Lecture notes: what a DUF771 domain asks of an antibody

The target is a DUF771 domain-containing protein from Lactobacillaceae, and the binder is an antibody Fv.

Target sequence: MSVLLEILKSATPAERQEAAKMLKPYLTVEEKPQKPLRFLSTKEFKARLPRQKNEAWIRDVLLEREPILKQWVYGLHGGKGVKVRFDPAAVDWVLEHRHEIDWRG

Starting antibody, heavy chain then light chain, each numbered sequentially from its first residue: VH: QVQLQQPGAELVKPGASVKLSCKASGYTFENYKMNWVKQRPGQGLEWIGNIVPQISMWHYNEKFKNKATLTVDTSSSTAYMQLSSLTSDDSAVYYCANSYGGLYYWGQGTLVTVSA VL: DIVMTQAAPSVPVTPGESVSISCRSSKSLQYSPNNYLLYWFLQRPGQSPQLLIYRASNRFSGVPDRFSGSGSGTAFTLRISRVEAEDVGVYYCLQRMEIPPTFGAGTKLELK

The two are predicted to dock like this:
């Protein structure tokens, strides 16, 4: 393991790309969930944010600033009393981009 | 092996409604999203919407929100799409597609023909 | 809505040739560095679409290695090396960056 990593660290971008092609048949990961979806409430989503923001800010500000998140949010178009549900992928995206998100307001 | 079974064809009259089925097997139905896609003859693909069986919630493409209604029956692992107030513009092949993050597995499609 | 453009409606090819099919989006499809929410599908005559490439550059299970995807930002390419007769059909790109997911109009690969 460490020998392979040291070779890749010293490789040119072209050599890394070729090594990735050679290794690809041995990688087992496909684009599919590693575990069953477990949808989050707004409260649960809020609790996983890297900043303290209330639920209204999440629904009214965050989702408008980061439209990609809307694909992972269900119930926004429901009437009064319809609960909003978050795909955990929304958390993954927020955490990965936390330094790029405008947290003001 | 993931399989999505759809009836091959439906012949319907203008103004009527039709309910299309998509029976899933080979995976845990309630844990993944189901998508519907329209293809008119000689034309490309349009995403209609998706439904998440676990929570019975959906997204619609705005173009189809007054045309299509998505439902699920988790006990039979079946997704449904009802098309209402049919016109000739609704004549198309309709696919269901399983969403593991993309549209990975597709049904064979149902050809809906709207004629007088 | 994000507009997906496949400028070539058809591409003629001789068996054994390599070809490229282009797809351009009206907005960046970058999820993260080296990770783009762009998908390629093949629809053979009389069949449903089948996934070839996910997240711009990853071959789906069972897809031959003569299919490869590349690109970044708003411009993407599907390359087919050594085209075979079974590769005939219409190729679609799809974005899943924003709702609604949208397809390109398709590029038909035809044998000369």

All structures and binding effects in these notes are computed predictions, not measurements, and should not be read as experimental findings.

The first variant carries the light-chain substitution I99L. Ile99 sits in CDR-L3 of the starting antibody, the first parent, and packs against target Gln71. For the I99L variant, predicted affinity for the target rises relative to the parent, so Leu99 is carried forward. The new side chain packs on target Lys70 as well as Gln71. Light-chain Tyr31 also gains packing on target Ile68, while light-chain Tyr39 and Arg55 lose their packing on target Glu31. Leucine and isoleucine are equally greasy and of equal size, so the likely benefit is one of shape: leucine branches further out along the chain.

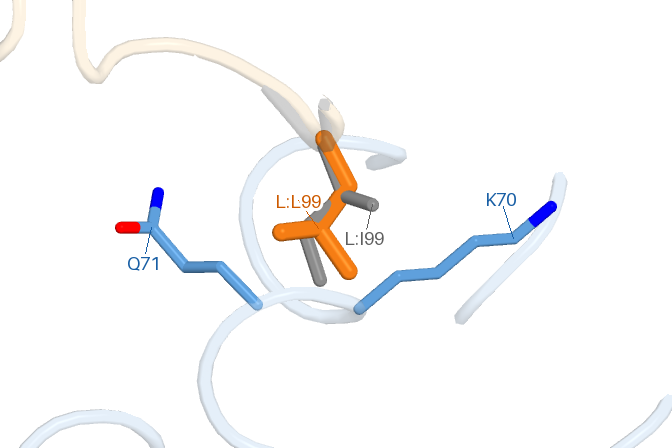
Close-up of light-chain I99L with target Lys70 and Gln71; the old side chain is gray, the new one orange and the target's residues blue. Here and below, any dashes link polar atoms that lie close in one sampled model; the text goes by what most predictions agree on, which may be fewer bonds.

The next variant carries light-chain Y31H. Tyr31, in CDR-L1, packs on target Ile68, Trp72 and Trp93, and its backbone hydrogen-bonds to target His97. The Y31H variant's predicted affinity for the target decreases, and the parent stays as it was. His31 keeps the backbone bond and the packing on Trp93 but loses Ile68 and Trp72. Histidine's ring is smaller and more polar than tyrosine's, which probably suits this greasy patch less well.

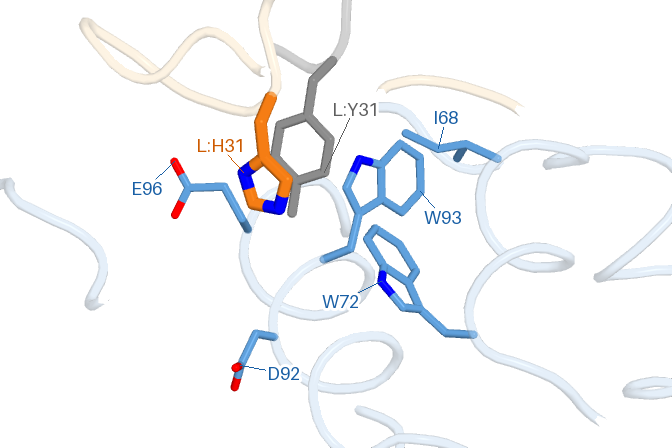
Close-up of light-chain Y31H with target Ile68, Trp72, Asp92, Trp93 and Glu96.

Now consider heavy-chain I55F. Ile55, in CDR-H2, packs on target Phe39, Tyr74 and Arg85. I55F in the binder is predicted to make a poorer binder than the parent, so Ile55 stays. Phe55 still packs on Phe39 and Arg85 but loses Tyr74, and the whole antibody shifts in its modelled position. Light-chain Tyr31 loses Ile68 along the way. A likely reading is that phenylalanine is too bulky for the space isoleucine fills.

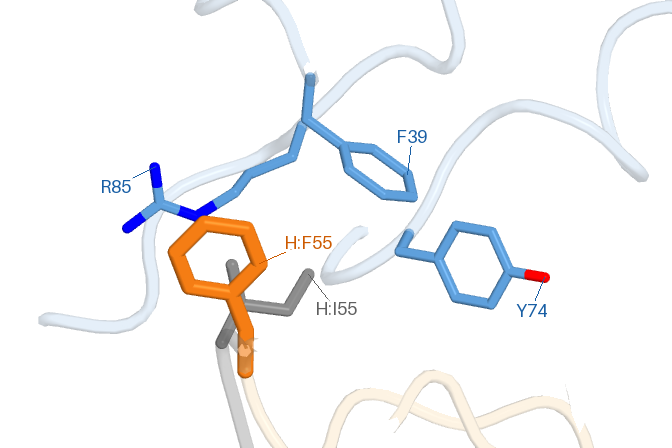
Close-up of heavy-chain I55F with target Phe39, Tyr74 and Arg85.

A paired variant combines heavy-chain G102F with light-chain Y31L. Gly102, in CDR-H3, has no steady contact with the target. Tyr31 packs on target Ile68, Trp72 and Trp93 and makes its backbone bond to His97. The predicted verdict on the pair is strongly destabilizing for binding, and the parent is kept. Phe102 finds no steady contact either. Leu31 holds the backbone bond and Trp93 only, the modelled pose shifts, and heavy-chain Lys33 gains packing on target Leu37. The loss of tyrosine's ring may contribute, but the two substitutions arrive together and this variant can't divide the blame.

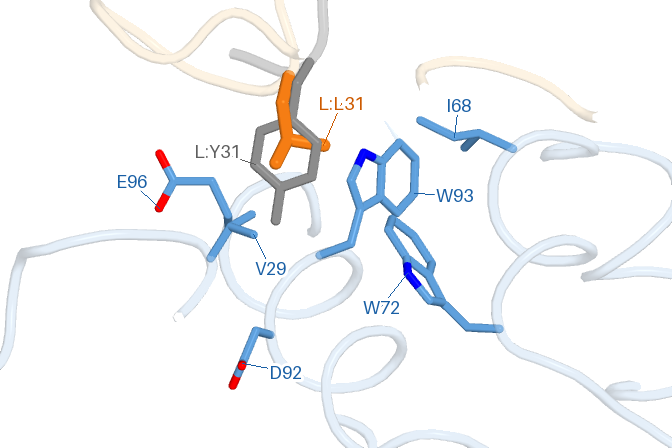
Close-up of light-chain Y31L with target Val29, Ile68, Trp72, Asp92, Trp93 and Glu96.

Heavy-chain Y32W comes next. Tyr32, in CDR-H1, packs on target Lys32 and Pro33. The Y32W variant shows better predicted binding, and it becomes the new parent. The contacts do not explain why. Trp32 packs on Lys32 but no longer steadily on Pro33, heavy-chain Lys33 loses Tyr74, and light-chain Tyr31 loses Ile68. Tryptophan does offer a larger aromatic surface than tyrosine, which may help here, but that is a guess from general chemistry.

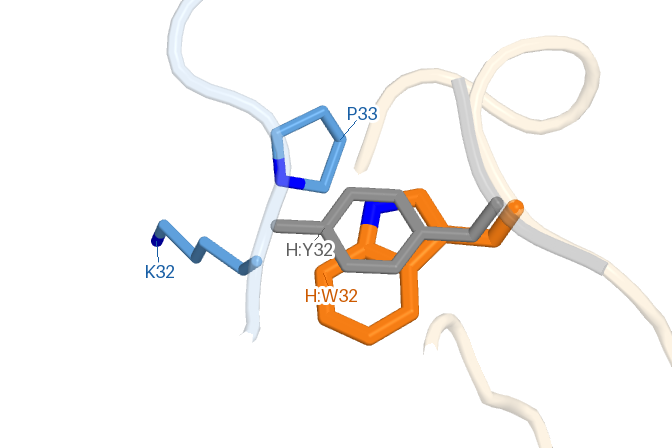
Close-up of heavy-chain Y32W with target Lys32 and Pro33.

Light-chain R96K changes a CDR-L3 residue whose only steady contact is a hydrogen bond from its backbone to target Gln71. The way I see it, R96K is predicted to be a non-event for binding, and the parent is unchanged. Lys96 makes the same backbone bond. That fits a simple inference: when the backbone does the work, the side chain can change without much effect, and here the positive charge is kept too.

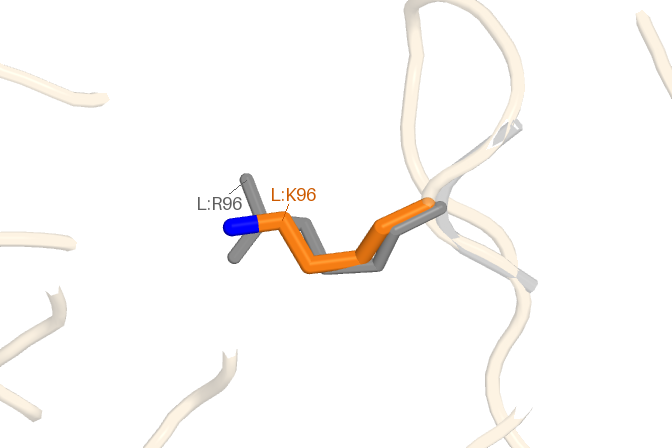
Close-up of light-chain R96K, with no target residue close enough to be drawn.

Another pair joins heavy-chain Y100D to light-chain Y31N. Tyr100, in CDR-H3, packs on target Lys32, Pro33 and Leu37. Tyr31 packs on target Trp72 and Trp93, with its backbone bonded to His97. For this variant, predicted affinity for the target falls far below the parent's, and the parent stands. Asp100 has no steady contact. Asn31 packs on Ile68, hydrogen-bonds to Trp93 and keeps the backbone bond to His97. Heavy-chain Lys33 regains Tyr74, while light-chain Met97 loses its backbone bond to Gln71. Both substitutions trade an aromatic ring for a small polar group, a likely cost, though the share of each is unknown.

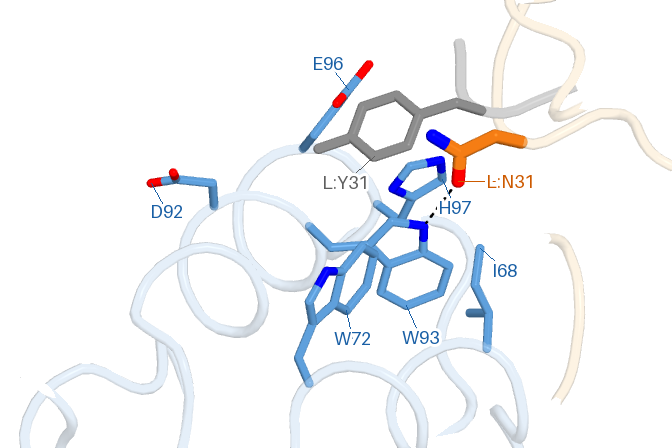
Close-up of light-chain Y31N with target Ile68, Trp72, Asp92, Trp93, Glu96 and His97.

Light-chain Y31R puts a positive charge at the same CDR-L1 position, where Tyr31 packs on target Trp72 and Trp93 and its backbone bonds to His97. The Y31R variant's affinity for the target is predicted to decrease, and Tyr31 remains. Arg31 forms a salt bridge with target Glu96 and keeps both Trp93 and the backbone bond, but loses Trp72. Heavy-chain Tyr100 gains packing on target Glu31. The new charge pair probably does not repay the loss of the aromatic ring.

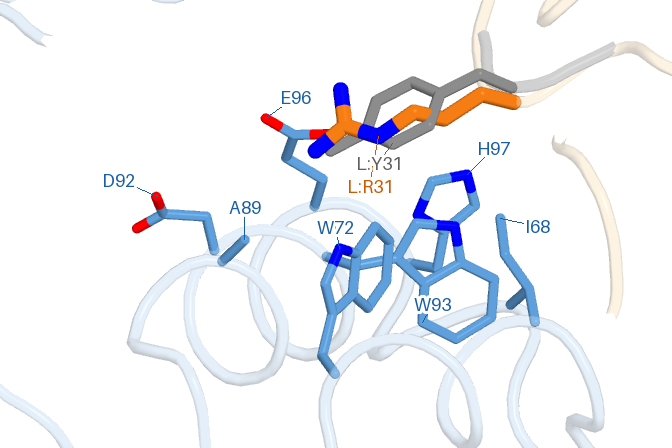
Close-up of light-chain Y31R with target Ile68, Trp72, Ala89, Asp92, Trp93, Glu96 and His97.

Heavy-chain V52I adds a single carbon in CDR-H2. Val52 packs on target Phe39 and Tyr74. V52I in the binder is predicted to give a poorer binder than the parent, so valine stays. Ile52 touches the same two target residues, but its neighbor, heavy-chain Ile55, loses its packing on Tyr74. The likely lesson is crowding: the extra bulk may cost the neighbor more than it adds.

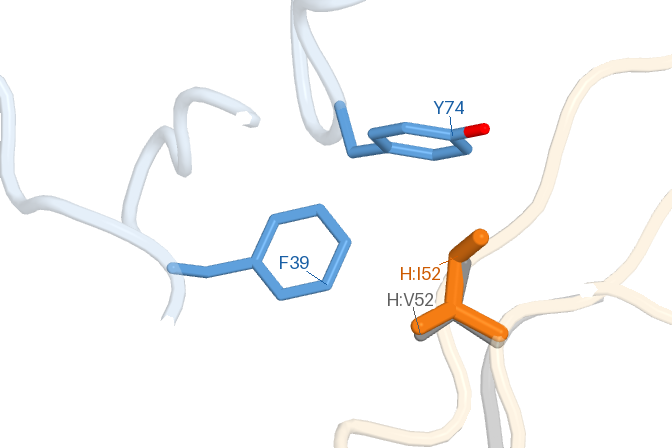
Close-up of heavy-chain V52I with target Phe39 and Tyr74.

Heavy-chain I55V goes the other way and removes a carbon. Ile55 packs on target Phe39, Tyr74 and Arg85. The predicted verdict on I55V is destabilizing for binding, and the parent is kept. Val55 packs on Phe39 alone, although the side chain of heavy-chain Gln54 gains a hydrogen bond to the backbone of Phe39. Valine is probably too short to fill the space. Since phenylalanine also does worse here, isoleucine's intermediate size looks like the best fit of those tried.

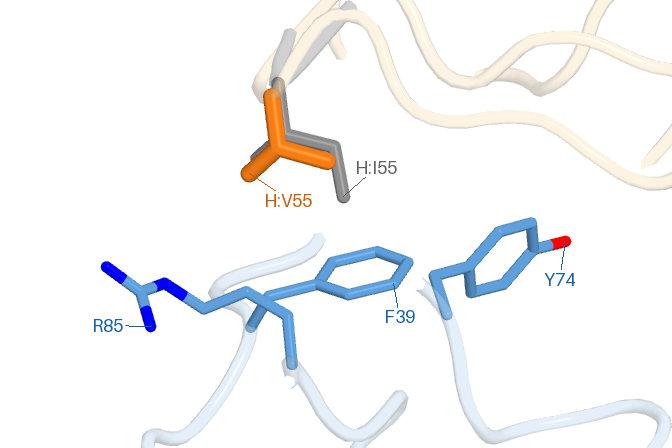
Close-up of heavy-chain I55V with target Phe39, Tyr74 and Arg85.

The next variant pairs two heavy-chain substitutions in CDR-H1, E30T and K33Y. Glu30 has no steady contact with the target, and Lys33 holds a salt bridge with target Asp87. The double variant shows better predicted binding and becomes the new parent. Tyr33 packs on target Leu37, Phe39 and Tyr74 and hydrogen-bonds to Asp87, while Thr30 only grazes Leu37. Heavy-chain Gln54 gains a side-chain bond to the backbone of Phe39, and light-chain Met97 gains packing on Trp93. In exchange, heavy-chain His59 loses Gln71 and light-chain Tyr31 loses Trp72. Tyrosine plausibly helps by adding aromatic packing while keeping a polar link to Asp87, but the separate effect of Thr30 is not known.

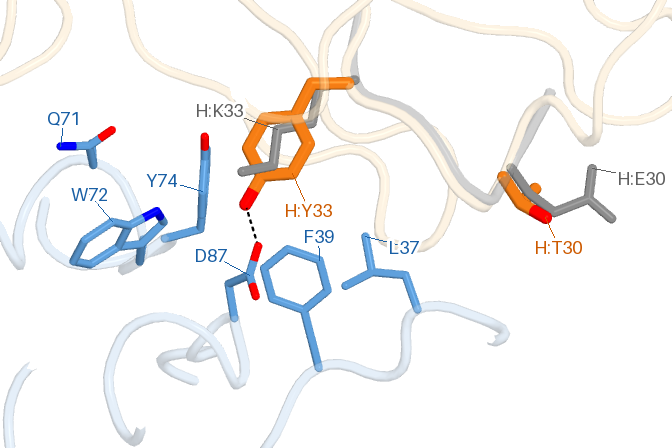
Close-up of heavy-chain K33Y and E30T with target Leu37, Phe39, Gln71, Trp72, Tyr74 and Asp87.

Heavy-chain N31D and light-chain R96Q are tried together. Asn31, in CDR-H1, packs on target Pro36, and its side chain hydrogen-bonds to the backbone of Leu37. Arg96 bonds to Gln71 through its own backbone. The way I see it, N31D with R96Q is predicted to be a non-event for binding, so the parent stays. Asp31 and Gln96 keep all of these contacts, which probably explains the level result. Elsewhere, light-chain Asn58 gains packing on target Val29, while heavy-chain Trp32 loses Pro33 and Tyr33 loses Leu37.

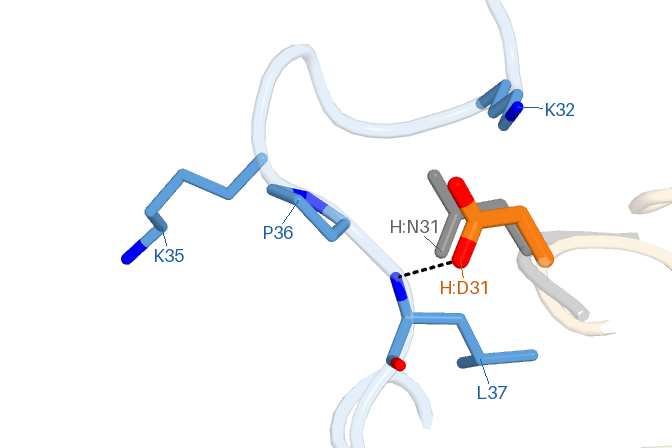
Close-up of heavy-chain N31D with target Lys32, Lys35, Pro36 and Leu37.

Heavy-chain Y33I returns to CDR-H1. Tyr33 packs on target Leu37, Phe39 and Tyr74 and hydrogen-bonds to Asp87. For the Y33I variant, predicted affinity for the target falls relative to the parent, and tyrosine is retained. Ile33 merely brushes Tyr74. Heavy-chain Asn31 and Gln54 lose their side-chain bonds to the backbones of Leu37 and Phe39 respectively, though heavy-chain His59 regains Gln71 and light-chain Tyr31 regains Trp72. Isoleucine is greasy but has neither a ring nor a hydroxyl, so it likely cannot replace what tyrosine does here.

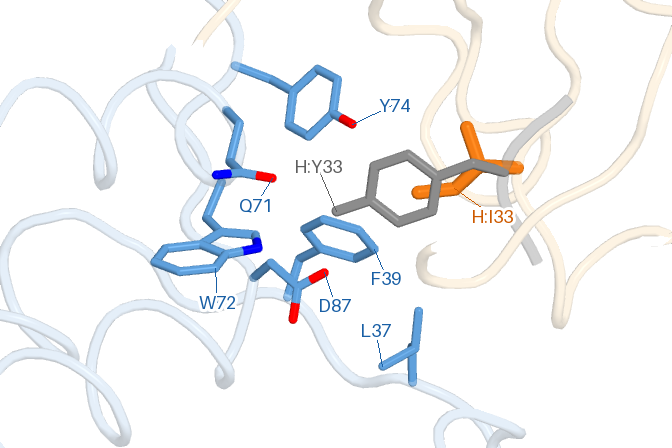
Close-up of heavy-chain Y33I with target Leu37, Phe39, Gln71, Trp72, Tyr74 and Asp87.

Heavy-chain N31D appears again, now with heavy-chain M57G. Asn31 packs on target Pro36 and bonds through its side chain to the backbone of Leu37. Met57, in CDR-H2, packs on target Tyr74, Gly75 and Arg85. The variant's affinity for the target is predicted to be maintained, and the parent is unchanged. Asp31 keeps its contacts, but Gly57 has little more than a touch on Tyr74. Heavy-chain Tyr100 gains Leu37, Trp32 loses Pro33, and light-chain Met97 loses its backbone bond to Gln71. Methionine's packing may therefore be worth little, unless one substitution offsets the other.

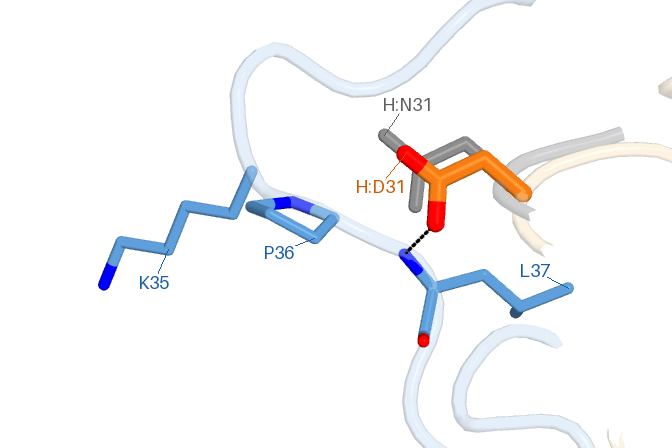
Close-up of heavy-chain N31D with target Lys35, Pro36 and Leu37.

Light-chain Y31L is now tried alone. In this parent, Tyr31 packs on target Trp93 and bonds through its backbone to His97. Y31L in the binder is predicted to make a far poorer binder than the parent, and tyrosine stays. Yet Leu31 packs on both Trp72 and Trp93 and keeps the backbone bond. Heavy-chain His59 gains packing on Gln71 and a hydrogen bond to Tyr74. Among light-chain neighbors, Arg96 loses its backbone bond to Gln71, Met97 loses Trp93, and Leu99 loses Lys70. Greasy contact alone is evidently not enough in the model; the likely missing ingredient is the aromatic ring.

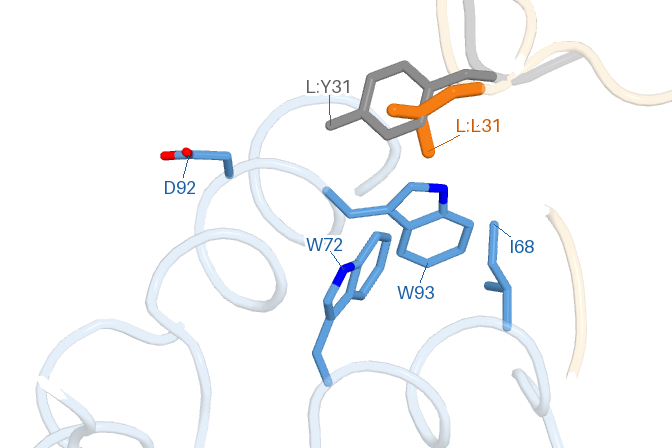
Close-up of light-chain Y31L with target Ile68, Trp72, Asp92 and Trp93.

Heavy-chain W58Y swaps one aromatic residue for another in CDR-H2, where Trp58 packs on target His77. The predicted verdict on W58Y is neutral for binding, and the parent is kept. Tyr58 gives up His77 and lightly touches Tyr74 instead. The packing on His77 probably contributes little to the predicted affinity.

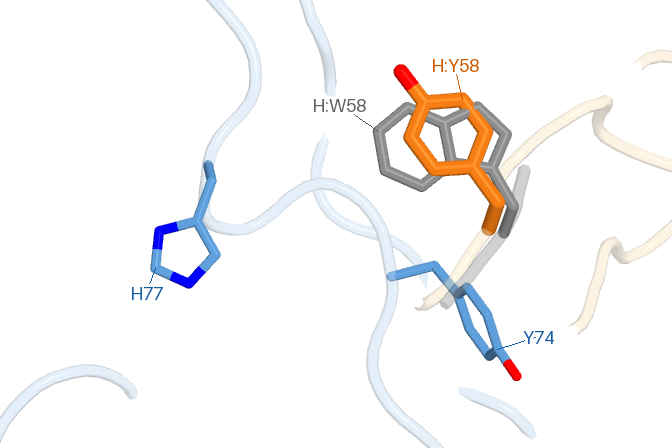
Close-up of heavy-chain W58Y with target Tyr74 and His77.

Light-chain Y31L is next combined with light-chain L99I. Tyr31 packs on target Trp93 with its backbone bonded to His97, and Leu99 packs on target Lys70 and Gln71. The double variant shows far poorer predicted binding, and the parent remains. Leu31 again packs on both tryptophans and keeps the backbone bond, while Ile99 keeps only Gln71. Heavy-chain His59 again gains Gln71 and a bond to Tyr74, and light-chain Arg96 and Met97 lose the same contacts as with Y31L alone. Since Y31L by itself already brings a large predicted loss, what Ile99 adds cannot be read from this pair.

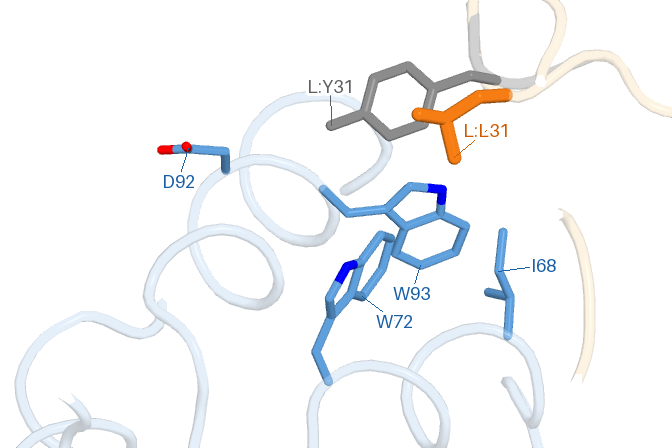
Close-up of light-chain Y31L with target Ile68, Trp72, Asp92 and Trp93.

Light-chain Y54F removes one hydroxyl from a framework residue that packs on target Glu31. The way I see it, Y54F is predicted to be a non-event for binding, and the parent is not replaced. Phe54 still packs on Glu31 and adds Val29. Heavy-chain His59 gains Gln71 and a bond to Tyr74, while Trp32 loses Pro33. The ring stays and only the hydroxyl goes, so that hydroxyl probably matters little.

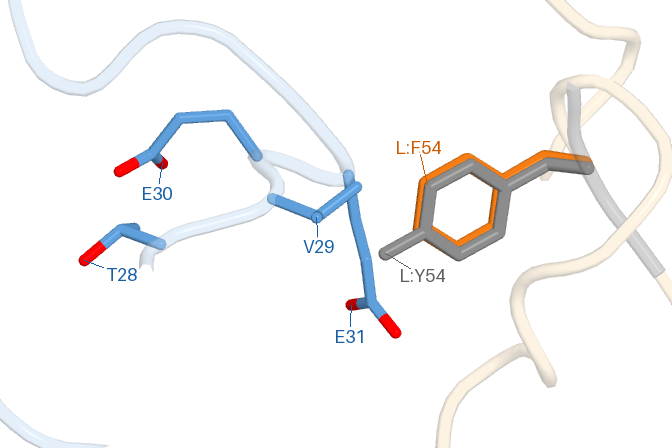
Close-up of light-chain Y54F with target Thr28, Val29, Glu30 and Glu31.

The overall best is therefore the parent that has stood since E30T and K33Y came in. It carries those two and Y32W in the heavy chain, and I99L in the light chain. It is predicted to bind far better than the starting antibody.

Best design, heavy chain then light chain: VH: QVQLQQPGAELVKPGASVKLSCKASGYTFTNWYMNWVKQRPGQGLEWIGNIVPQISMWHYNEKFKNKATLTVDTSSSTAYMQLSSLTSDDSAVYYCANSYGGLYYWGQGTLVTVSA VL: DIVMTQAAPSVPVTPGESVSISCRSSKSLQYSPNNYLLYWFLQRPGQSPQLLIYRASNRFSGVPDRFSGSGSGTAFTLRISRVEAEDVGVYYCLQRMELPPTFGAGTKLELK

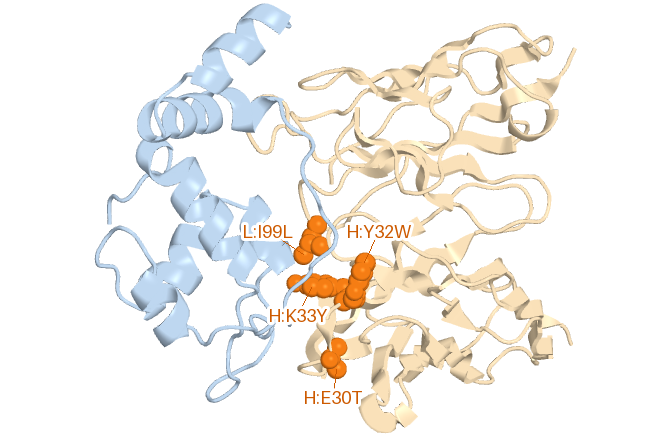
The whole final complex, with the target pale blue, the binder pale orange and the side chains that differ from the start shown as orange spheres.

What, then, does this target want from a binder? The predictions favor an aromatic residue with a hydroxyl at light-chain 31, facing Trp72 and Trp93. Histidine and arginine both cost affinity there, and leucine costs far more; asparagine also fails, though only in a pair. At heavy-chain 33, tyrosine suits the surface formed by Leu37, Phe39 and Tyr74, with Asp87 beside it. Isoleucine is worse there, and the gain over lysine arrived together with E30T. Heavy-chain 32 favors tryptophan over tyrosine, for reasons the contacts leave open.

Against Phe39 and Tyr74, the predictions favor greasy side chains of exact size: valine at heavy-chain 52, and isoleucine at 55, where both a larger and a smaller residue do worse. At light-chain 99, leucine is preferred to isoleucine beside Lys70 and Gln71. Several positions look tolerant: light-chain 96, which works through its backbone, light-chain 54 if the ring is kept, and heavy-chain 58 if it stays aromatic. Heavy-chain 31 and 57 also seem forgiving, but they were changed only in pairs.

What to avoid is trading aromatic rings for small, polar or charged groups at light-chain 31, or adding bulk at heavy-chain 52 and 55. G102F and Y100D in the heavy chain remain unresolved, since each came with a harmful change at light-chain 31. Finally, heavy-chain Gln54 and His59 and light-chain Arg55 and Met97 make steady modelled contacts but were never varied, so their importance is still an open question.